Designing a minibinder for a Burkholderiales oxidase-like protein

A phenylalanine projects from a helix of the target, with valine, tyrosine and methionine side chains nearby. The site runs from this oily patch across neighbouring strands and loops that mix polar and nonpolar groups. The target is a Burkholderiales protein containing a putative pyridoxamine 5'-phosphate oxidase domain, and the starting design is a 66-residue minibinder made of two helices joined by a loop.

Target sequence: MNIPTPASLLSPELIAMMDKGVSVNVSSCSLELRPSIMRAVGSAITAGCQTVTVYVSRPQSRQLIQDIATTGRIAVVFSEPATHRTVQIKASGARIRCAEPSDEAALARYLASMEQEVERVGYGPAFTRAMLAHRLEDVVAISFEPSQAFDQTPGPRAGTALNPRPSSAA

Starting binder: MREEFFRAMRRFFEREMWQARNMAKDTWLTEDSVEELVKQMEEMSEETVDRFERRLERERRRRRRR

Predicted structure:
Amino acid sequence: MNIPTPASLLSPELIAMMDKGVSVNVSSCSLELRPSIMRAVGSAITAGCQTVTVYVSRPQSRQLIQDIATTGRIAVVFSEPATHRTVQIKASGARIRCAEPSDEAALARYLASMEQEVERVGYGPAFTRAMLAHRLEDVVAISFEPSQAFDQTPGPRAGTALNPRPSSAA
Amino acid sequence: MREEFFRAMRRFFEREMWQARNMAKDTWLTEDSVEELVKQMEEMSEETVDRFERRLERERRRRRRR
Repeated sequence: MNIPTPASLLSPELIAMMDKGVSVNVSSCSLELRPSIMRAVGSAITAGCQTVTVYVSRPQSRQLIQDIATTGRIAVVFSEPATHRTVQIKASGARIRCAEPSDEAALARYLASMEQEVERVGYGPAFTRAMLAHRLEDVVAISFEPSQAFDQTPGPRAGTALNPRPSSAA
Repeated sequence: MREEFFRAMRRFFEREMWQARNMAKDTWLTEDSVEELVKQMEEMSEETVDRFERRLERERRRRRRR
């Protein structure tokens, strides 16, 4: 069940960064709190970032997928390569499905964005295509509704929790 | 050359190592979990380099056969 958040956890600027497609790493943990992490090969969000979907490739992500299926816990870091602007979002209740042909547009859009992002820091598209390489039949989609967010941009504010803001607050 | 390319890729992934550490600081993870995340990120980086090298080798073979 998706419950809209009356106040936004994320600024319009962070949502725009996440929506265009930037570097994404996905983490979870087992019941014993043993962590797992893997780079996503794609991401997509709904308007207002009510639901986030990240895509991972199964052959490289088996432990991560098992941990999410077992605990429902997820932490995802979005980082813009050129600026190092970084946000971490967390949730429980993450849901897993196999990717479908309808996901190809989102995966292609993400790859194109990442090629641009990585080019800005000096690496050509062959590097990005290798980094994000996958076969659709190997991809799973993991969806969740963010419940916590943290500013992780390097600097004095790194690690700061982002609190929901009333839309009228200054 | 392979070593120069690997060093460049390592610099790119060093940012992601920092991200993993911050995930642990603000999550359900412990200090031991940070070290494990770092190890997994290192393995992920090595796999990416290997995939890139395999892709370049396939492209070289295709061009040579033309």

Everything said here about structures and binding comes from computer prediction, with no laboratory measurement behind it. Each step makes substitutions in the current lead, meaning the best binder so far, and is judged against it.

Step 1. Problem: If F13S/L37N/R55A were the only difference from the starting design, would binding remain the same? Solution: No, it is predicted to decrease, so the start remains the lead. Binder Phe13 originally rests on target Met131 and Leu37 on target Pro35 and Ile37, while Arg55 only grazes the surface. The variant cannot be placed reliably on the target. Making two hydrophobic contact residues polar is a plausible cause, though their effects are not separated here.

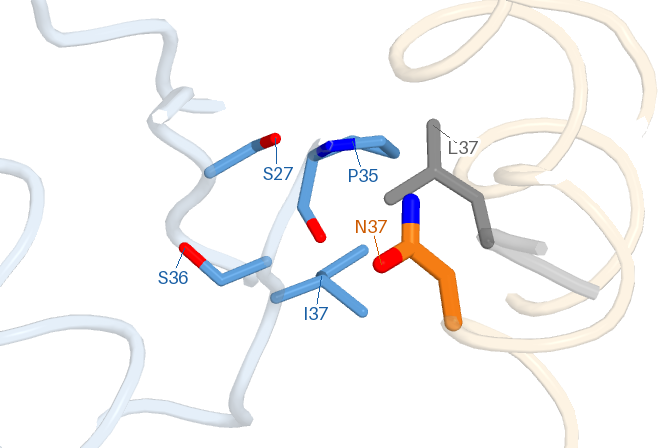
Binder substitution L37N beside target Pro35, Ser36 and Ile37, with the old side chain gray, the new one orange and target residues blue. Here and below, any dashes link polar atoms that lie close in one sampled model; the text counts only contacts that most of the models share.

Step 2. Problem: Is F12Y expected to enhance or reduce affinity? Solution: It is expected to do neither, and is set aside. Either ring at binder position 12 lies against target Val118, Phe127 and Met131, so the added hydroxyl seems to be tolerated without contributing much.

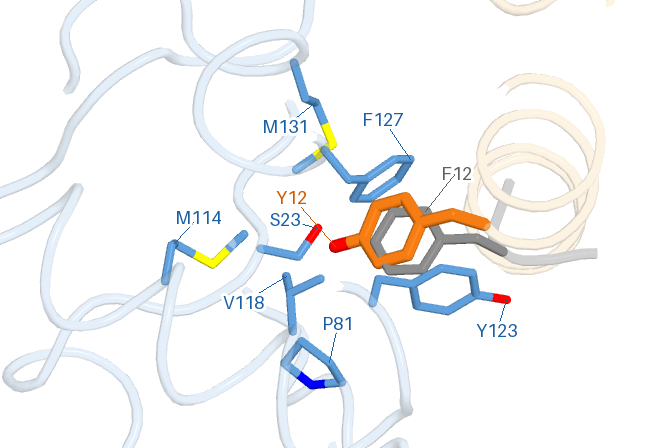
F12Y among target Val118, Tyr123, Phe127 and Met131.

Step 3. Problem: Does R55I make this a better binder? Solution: No, it is predicted to be about the same, and the lead stands. Binder Arg55, on the second helix, hardly reaches target Ala133, whereas isoleucine settles against target Ala130. This small nonpolar contact apparently adds little.

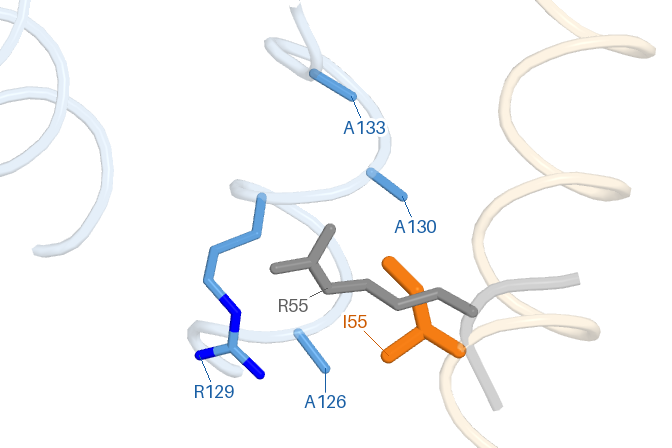
R55I near target Ala130 and Ala133.

Step 4. Problem: Should A8M/R15I/Q40D be considered a downgrade from the current lead? Solution: Yes, it is a predicted downgrade and is dropped. In the lead, binder Ala8 touches target Tyr123, Arg15 hydrogen-bonds to target His84, and Gln40 bonds to the target backbone at Pro35 and Ile37. No trustworthy complex emerges for the variant. Neither isoleucine nor aspartate has a side-chain hydrogen-bond donor, which may be part of the cost.

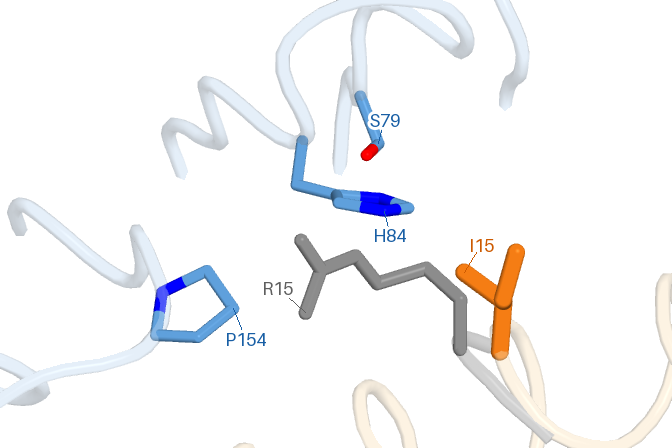
R15I beside target Ser79, His84 and Pro154.

Step 5. Problem: If A8D were the only change, would binding remain the same? Solution: Yes, predicted binding holds roughly steady, and the lead keeps Ala8. Aspartate still leans on target Tyr123 and adds a backbone hydrogen bond to it, without an evident benefit.

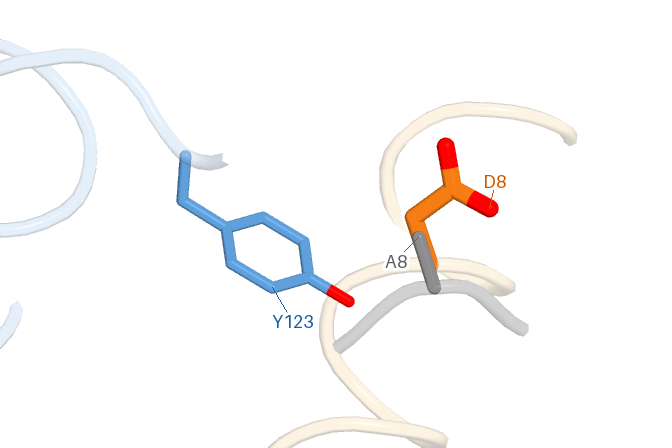
A8D next to target Tyr123.

Step 6. Problem: Is E16F/E36G/L37A expected to be affinity-enhancing or affinity-reducing? Solution: It is expected to be reducing, and is discarded. In the lead, binder Glu16 forms a salt bridge with target Arg39 and a hydrogen bond with target Ser23, while binder Glu36 and Leu37 cover target Pro35. The variant's placement is uncertain. The missing charge, the smaller side chains and a helix-loosening glycine could each contribute.

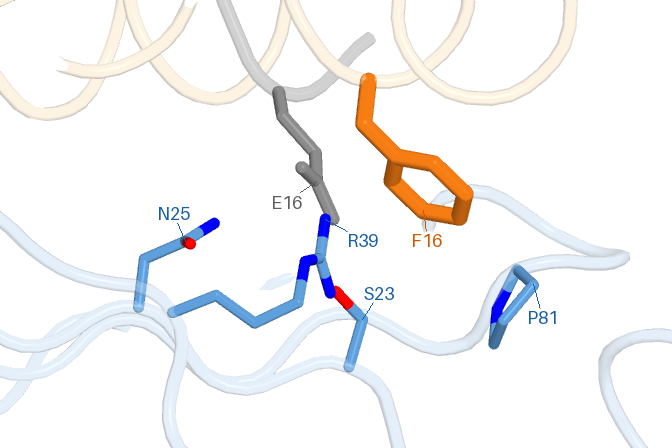
E16F near target Ser23, Asn25 and Arg39.

Step 7. Problem: Does W28T/L29Y/M44K improve the binder? Solution: No, the prediction is essentially unchanged, and so the lead stays. Binder Trp28 lies against target Ser28, Cys29 and Arg73, contacts that threonine gives up. The new Tyr29, however, reaches target Cys29 and hydrogen-bonds to target Ser27 and the Ser28 backbone. Binder Lys44 keeps target Met38 and trades Arg39 for a bond to the Gln60 backbone. The gains may offset the losses.

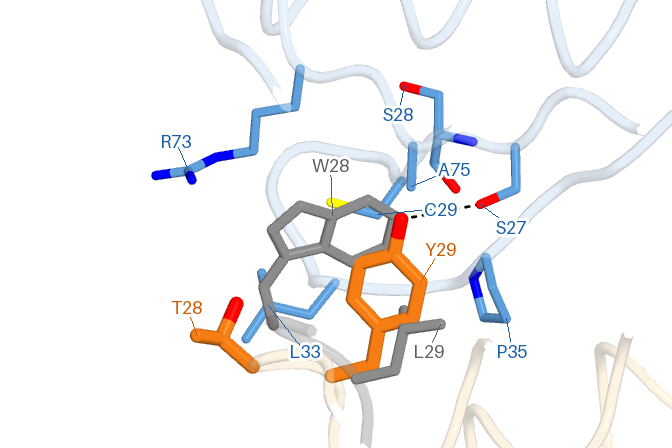
W28T/L29Y beside target Ser27, Ser28, Cys29, Pro35 and Arg73.

Step 8. Problem: Would Q19N count as a downgrade from the current lead? Solution: No, it is a large predicted upgrade and becomes the lead. Binder Gln19, on the first helix, touches target Val77 and Thr86 and hydrogen-bonds to Ser79. Asparagine, one carbon shorter, gives up that packing but bonds to both Ser79 and His84 of the target, suggesting that its amide sits at a better distance for this polar pair. The binder loop adjusts too: Ala24 meets target Phe150 and Asp26 forms a salt bridge with target Lys90, while Leu29 leaves target Pro35.

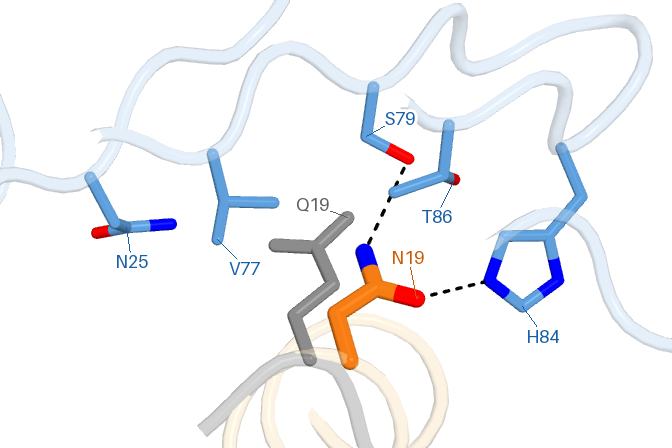
Q19N among target Val77, Ser79, His84 and Thr86.

Step 9. Problem: With D26I as the only difference from the current lead, would binding remain the same? Solution: No, it is predicted to decrease, so binder Asp26 stays. Isoleucine nestles against target Gln88, Phe150, Gln152 and Gly159, but the salt bridge with target Lys90 gives way to a backbone hydrogen bond. A negative charge seems to suit this loop position better than extra nonpolar surface.

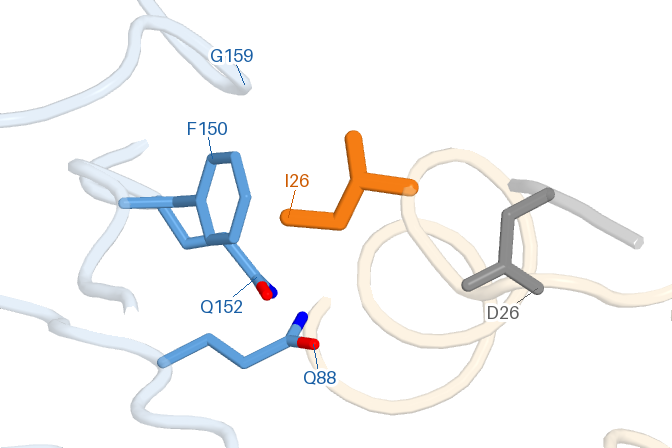
D26I near target Gln88, Phe150 and Gln152, with the old binder laid onto the new pose.

Step 10. Problem: Is A20K/L37I/R51Q expected to raise or lower affinity? Solution: It is expected to lower it, and is not kept. Binder Lys20 gains a hydrogen bond to target Asn25, where alanine had no steady contact. But binder Ile37 holds only target Pro35 and Ile37, whereas leucine also reaches Ser27 and Ser36, and binder Gln51 loses arginine's bond to the target Ala130 backbone. Either loss might outweigh the gain, or the lysine itself may fit poorly.

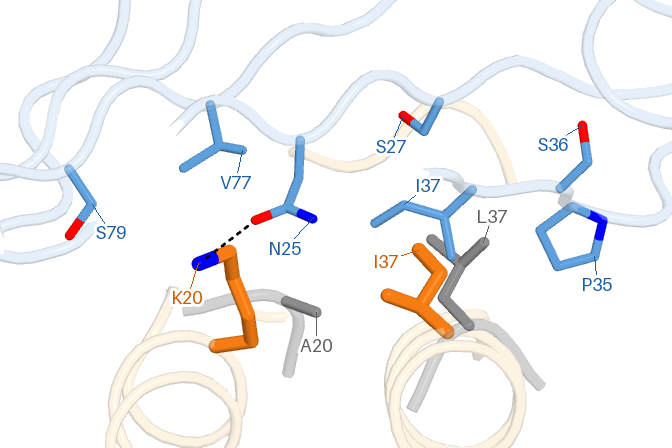
A20K/L37I beside target Asn25, Pro35, Ile37 and Val77.

Step 11. Problem: Does R11P/F12Y/L56M make this a better binder? Solution: Yes, it is predicted to, and all three substitutions join Q19N in the lead. Binder Tyr12 keeps target Tyr123, Phe127 and Met131 and exchanges Pro81 for Val118. Binder Pro11 and Met56 only brush the target, replacing residues with no steady contact. Elsewhere, binder Thr48 gains a hydrogen bond to target Arg39, while Glu16 loses its bond to target Ser23. F12Y alone is neutral in step 2, and proline usually strains a helix, so the source of the gain is unclear.

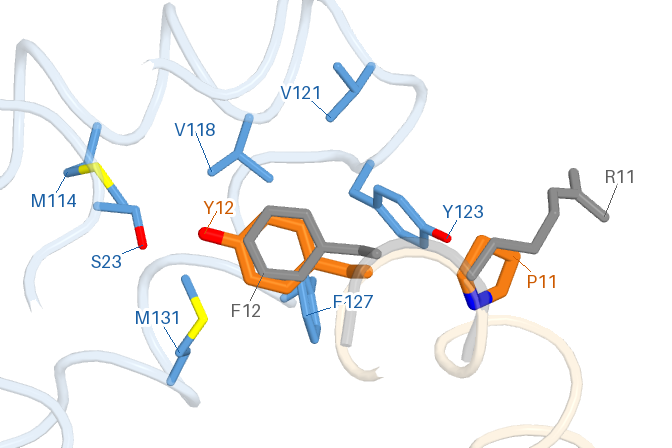
R11P/F12Y near target Val118, Tyr123, Phe127 and Met131.

Step 12. Problem: Should the F13S variant be regarded as a downgrade? Solution: Yes, the predicted loss is large, and binder Phe13 stays. Its ring presses against target Phe127, and with serine there the binder finds no dependable position. This lone substitution suggests that the ring anchors the hydrophobic patch, supports the binder's own fold, or both. It may also help explain step 1.

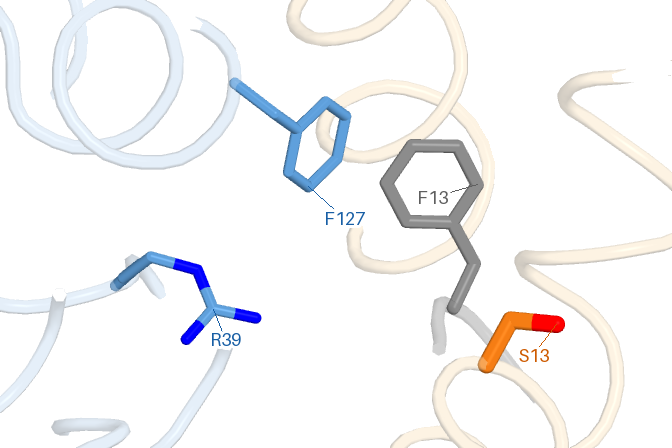
F13S beside target Arg39 and Phe127.

Step 13. Problem: If only F52Y were introduced, would binding remain the same? Solution: Yes, modelled binding is about equal, and the lead is unchanged. Both rings at this second-helix position cover target Ala126, Phe127 and Ala130, so the shared aromatic surface probably does the work.

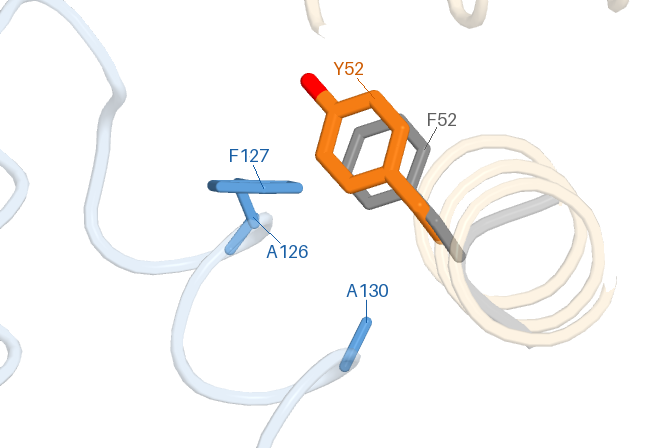
F52Y against target Ala126, Phe127 and Ala130.

Step 14. Problem: Is R15H/W28D/Q40S expected to enhance or reduce affinity? Solution: It is expected to reduce it sharply, and is rejected. Binder His15 finds hydrogen bonds to target Ser79 and Thr86 but loses arginine's bond to the Pro81 backbone. Binder Asp28 abandons the broad target surface that tryptophan covers around Cys29 and Arg73, and Ser40 lacks glutamine's bonds to the target backbone. Binder Tyr12 also slips off target Val118, Tyr123 and Phe127, so the damage appears to spread across the interface.

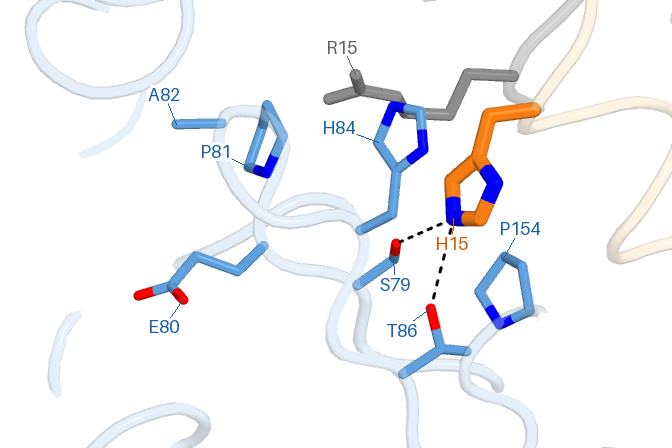
R15H among target Ser79, Pro81, His84 and Thr86.

Step 15. Problem: Does N22E give a better binder? Solution: No, it is predicted to give a worse one, so binder Asn22 stays. Glutamate still touches target Gln152 but loses the backbone hydrogen bond to it. Nearby, binder Ala24 loses its hold on target Phe150 and Gln152, which suggests that the start of the loop is seated less well.

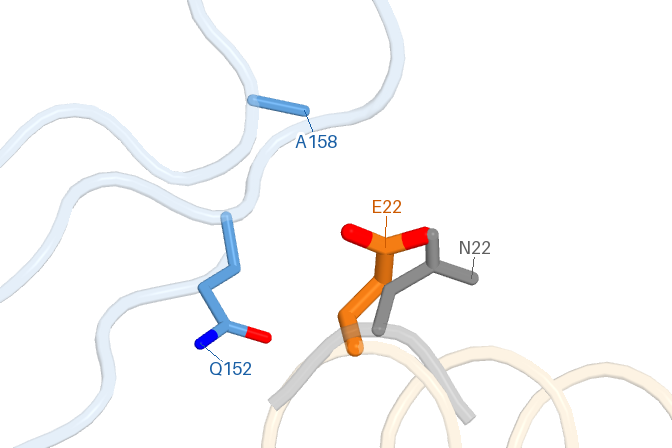
N22E near target Gln152 and Ala158.

Step 16. Problem: Is T27A a downgrade from the current lead? Solution: No, it is predicted to be essentially a lateral move, and is not adopted. Threonine and alanine at this binder loop position both merely skim target Leu33, so there is probably little to lose.

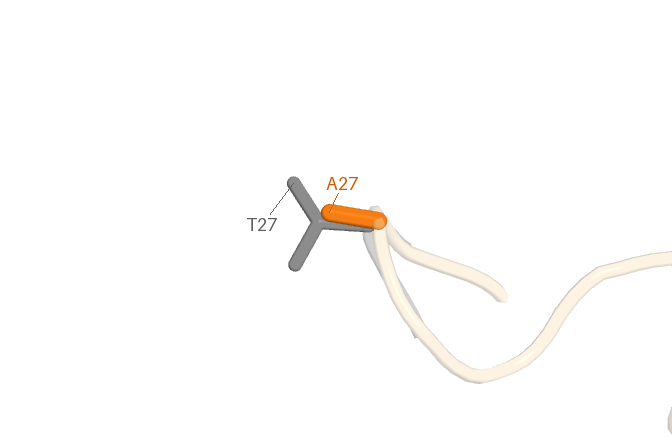
T27A, with no target residue close enough to be drawn.

The best design overall is the lead from step 11, carrying R11P/F12Y/Q19N/L56M. It is predicted to bind far better than the start, and its interface is modelled with confidence.

Final binder: MREEFFRAMRPYFEREMWNARNMAKDTWLTEDSVEELVKQMEEMSEETVDRFERRMERERRRRRRR

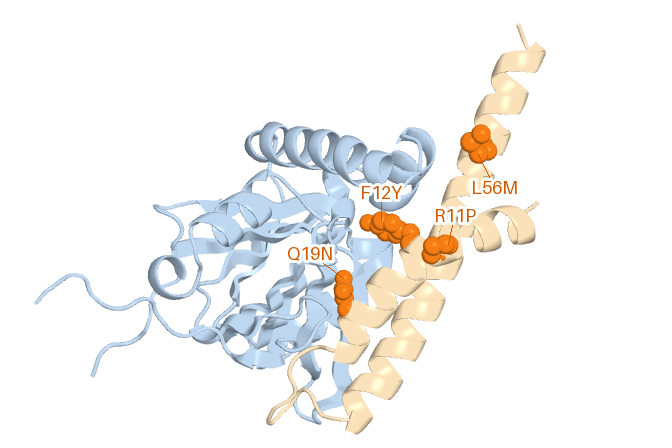
The whole final complex, with the target pale blue, the binder pale orange and the side chains that differ from the start as orange spheres.

What does this target want from a binder? Around target Phe127, the predictions favor aromatic rings at binder positions 12, 13 and 52. Phenylalanine and tyrosine both serve at 12 and 52, while serine at 13 is very costly. Facing target Ser79 and His84, they favor a short amide, binder Asn19, the clearest single gain. They also prefer binder Asn22 to glutamate beside target Gln152, and binder Asp26 to isoleucine beside target Lys90.

The case for binder Arg15, Glu16, Leu37, Gln40 and Arg51 is softer, because these change only in groups, but it points to keeping the charge pair with target Arg39, the packing near target Pro35 and the hydrogen bonds to the target backbone. Binder Trp28 covers a wide surface, though it is replaceable in one combination that includes Tyr29. Positions 8, 27 and 55 tolerate the single substitutions tried. The predictions chiefly discourage shrinking hydrophobic anchors without compensation and giving up well-placed polar bonds merely to touch more surface.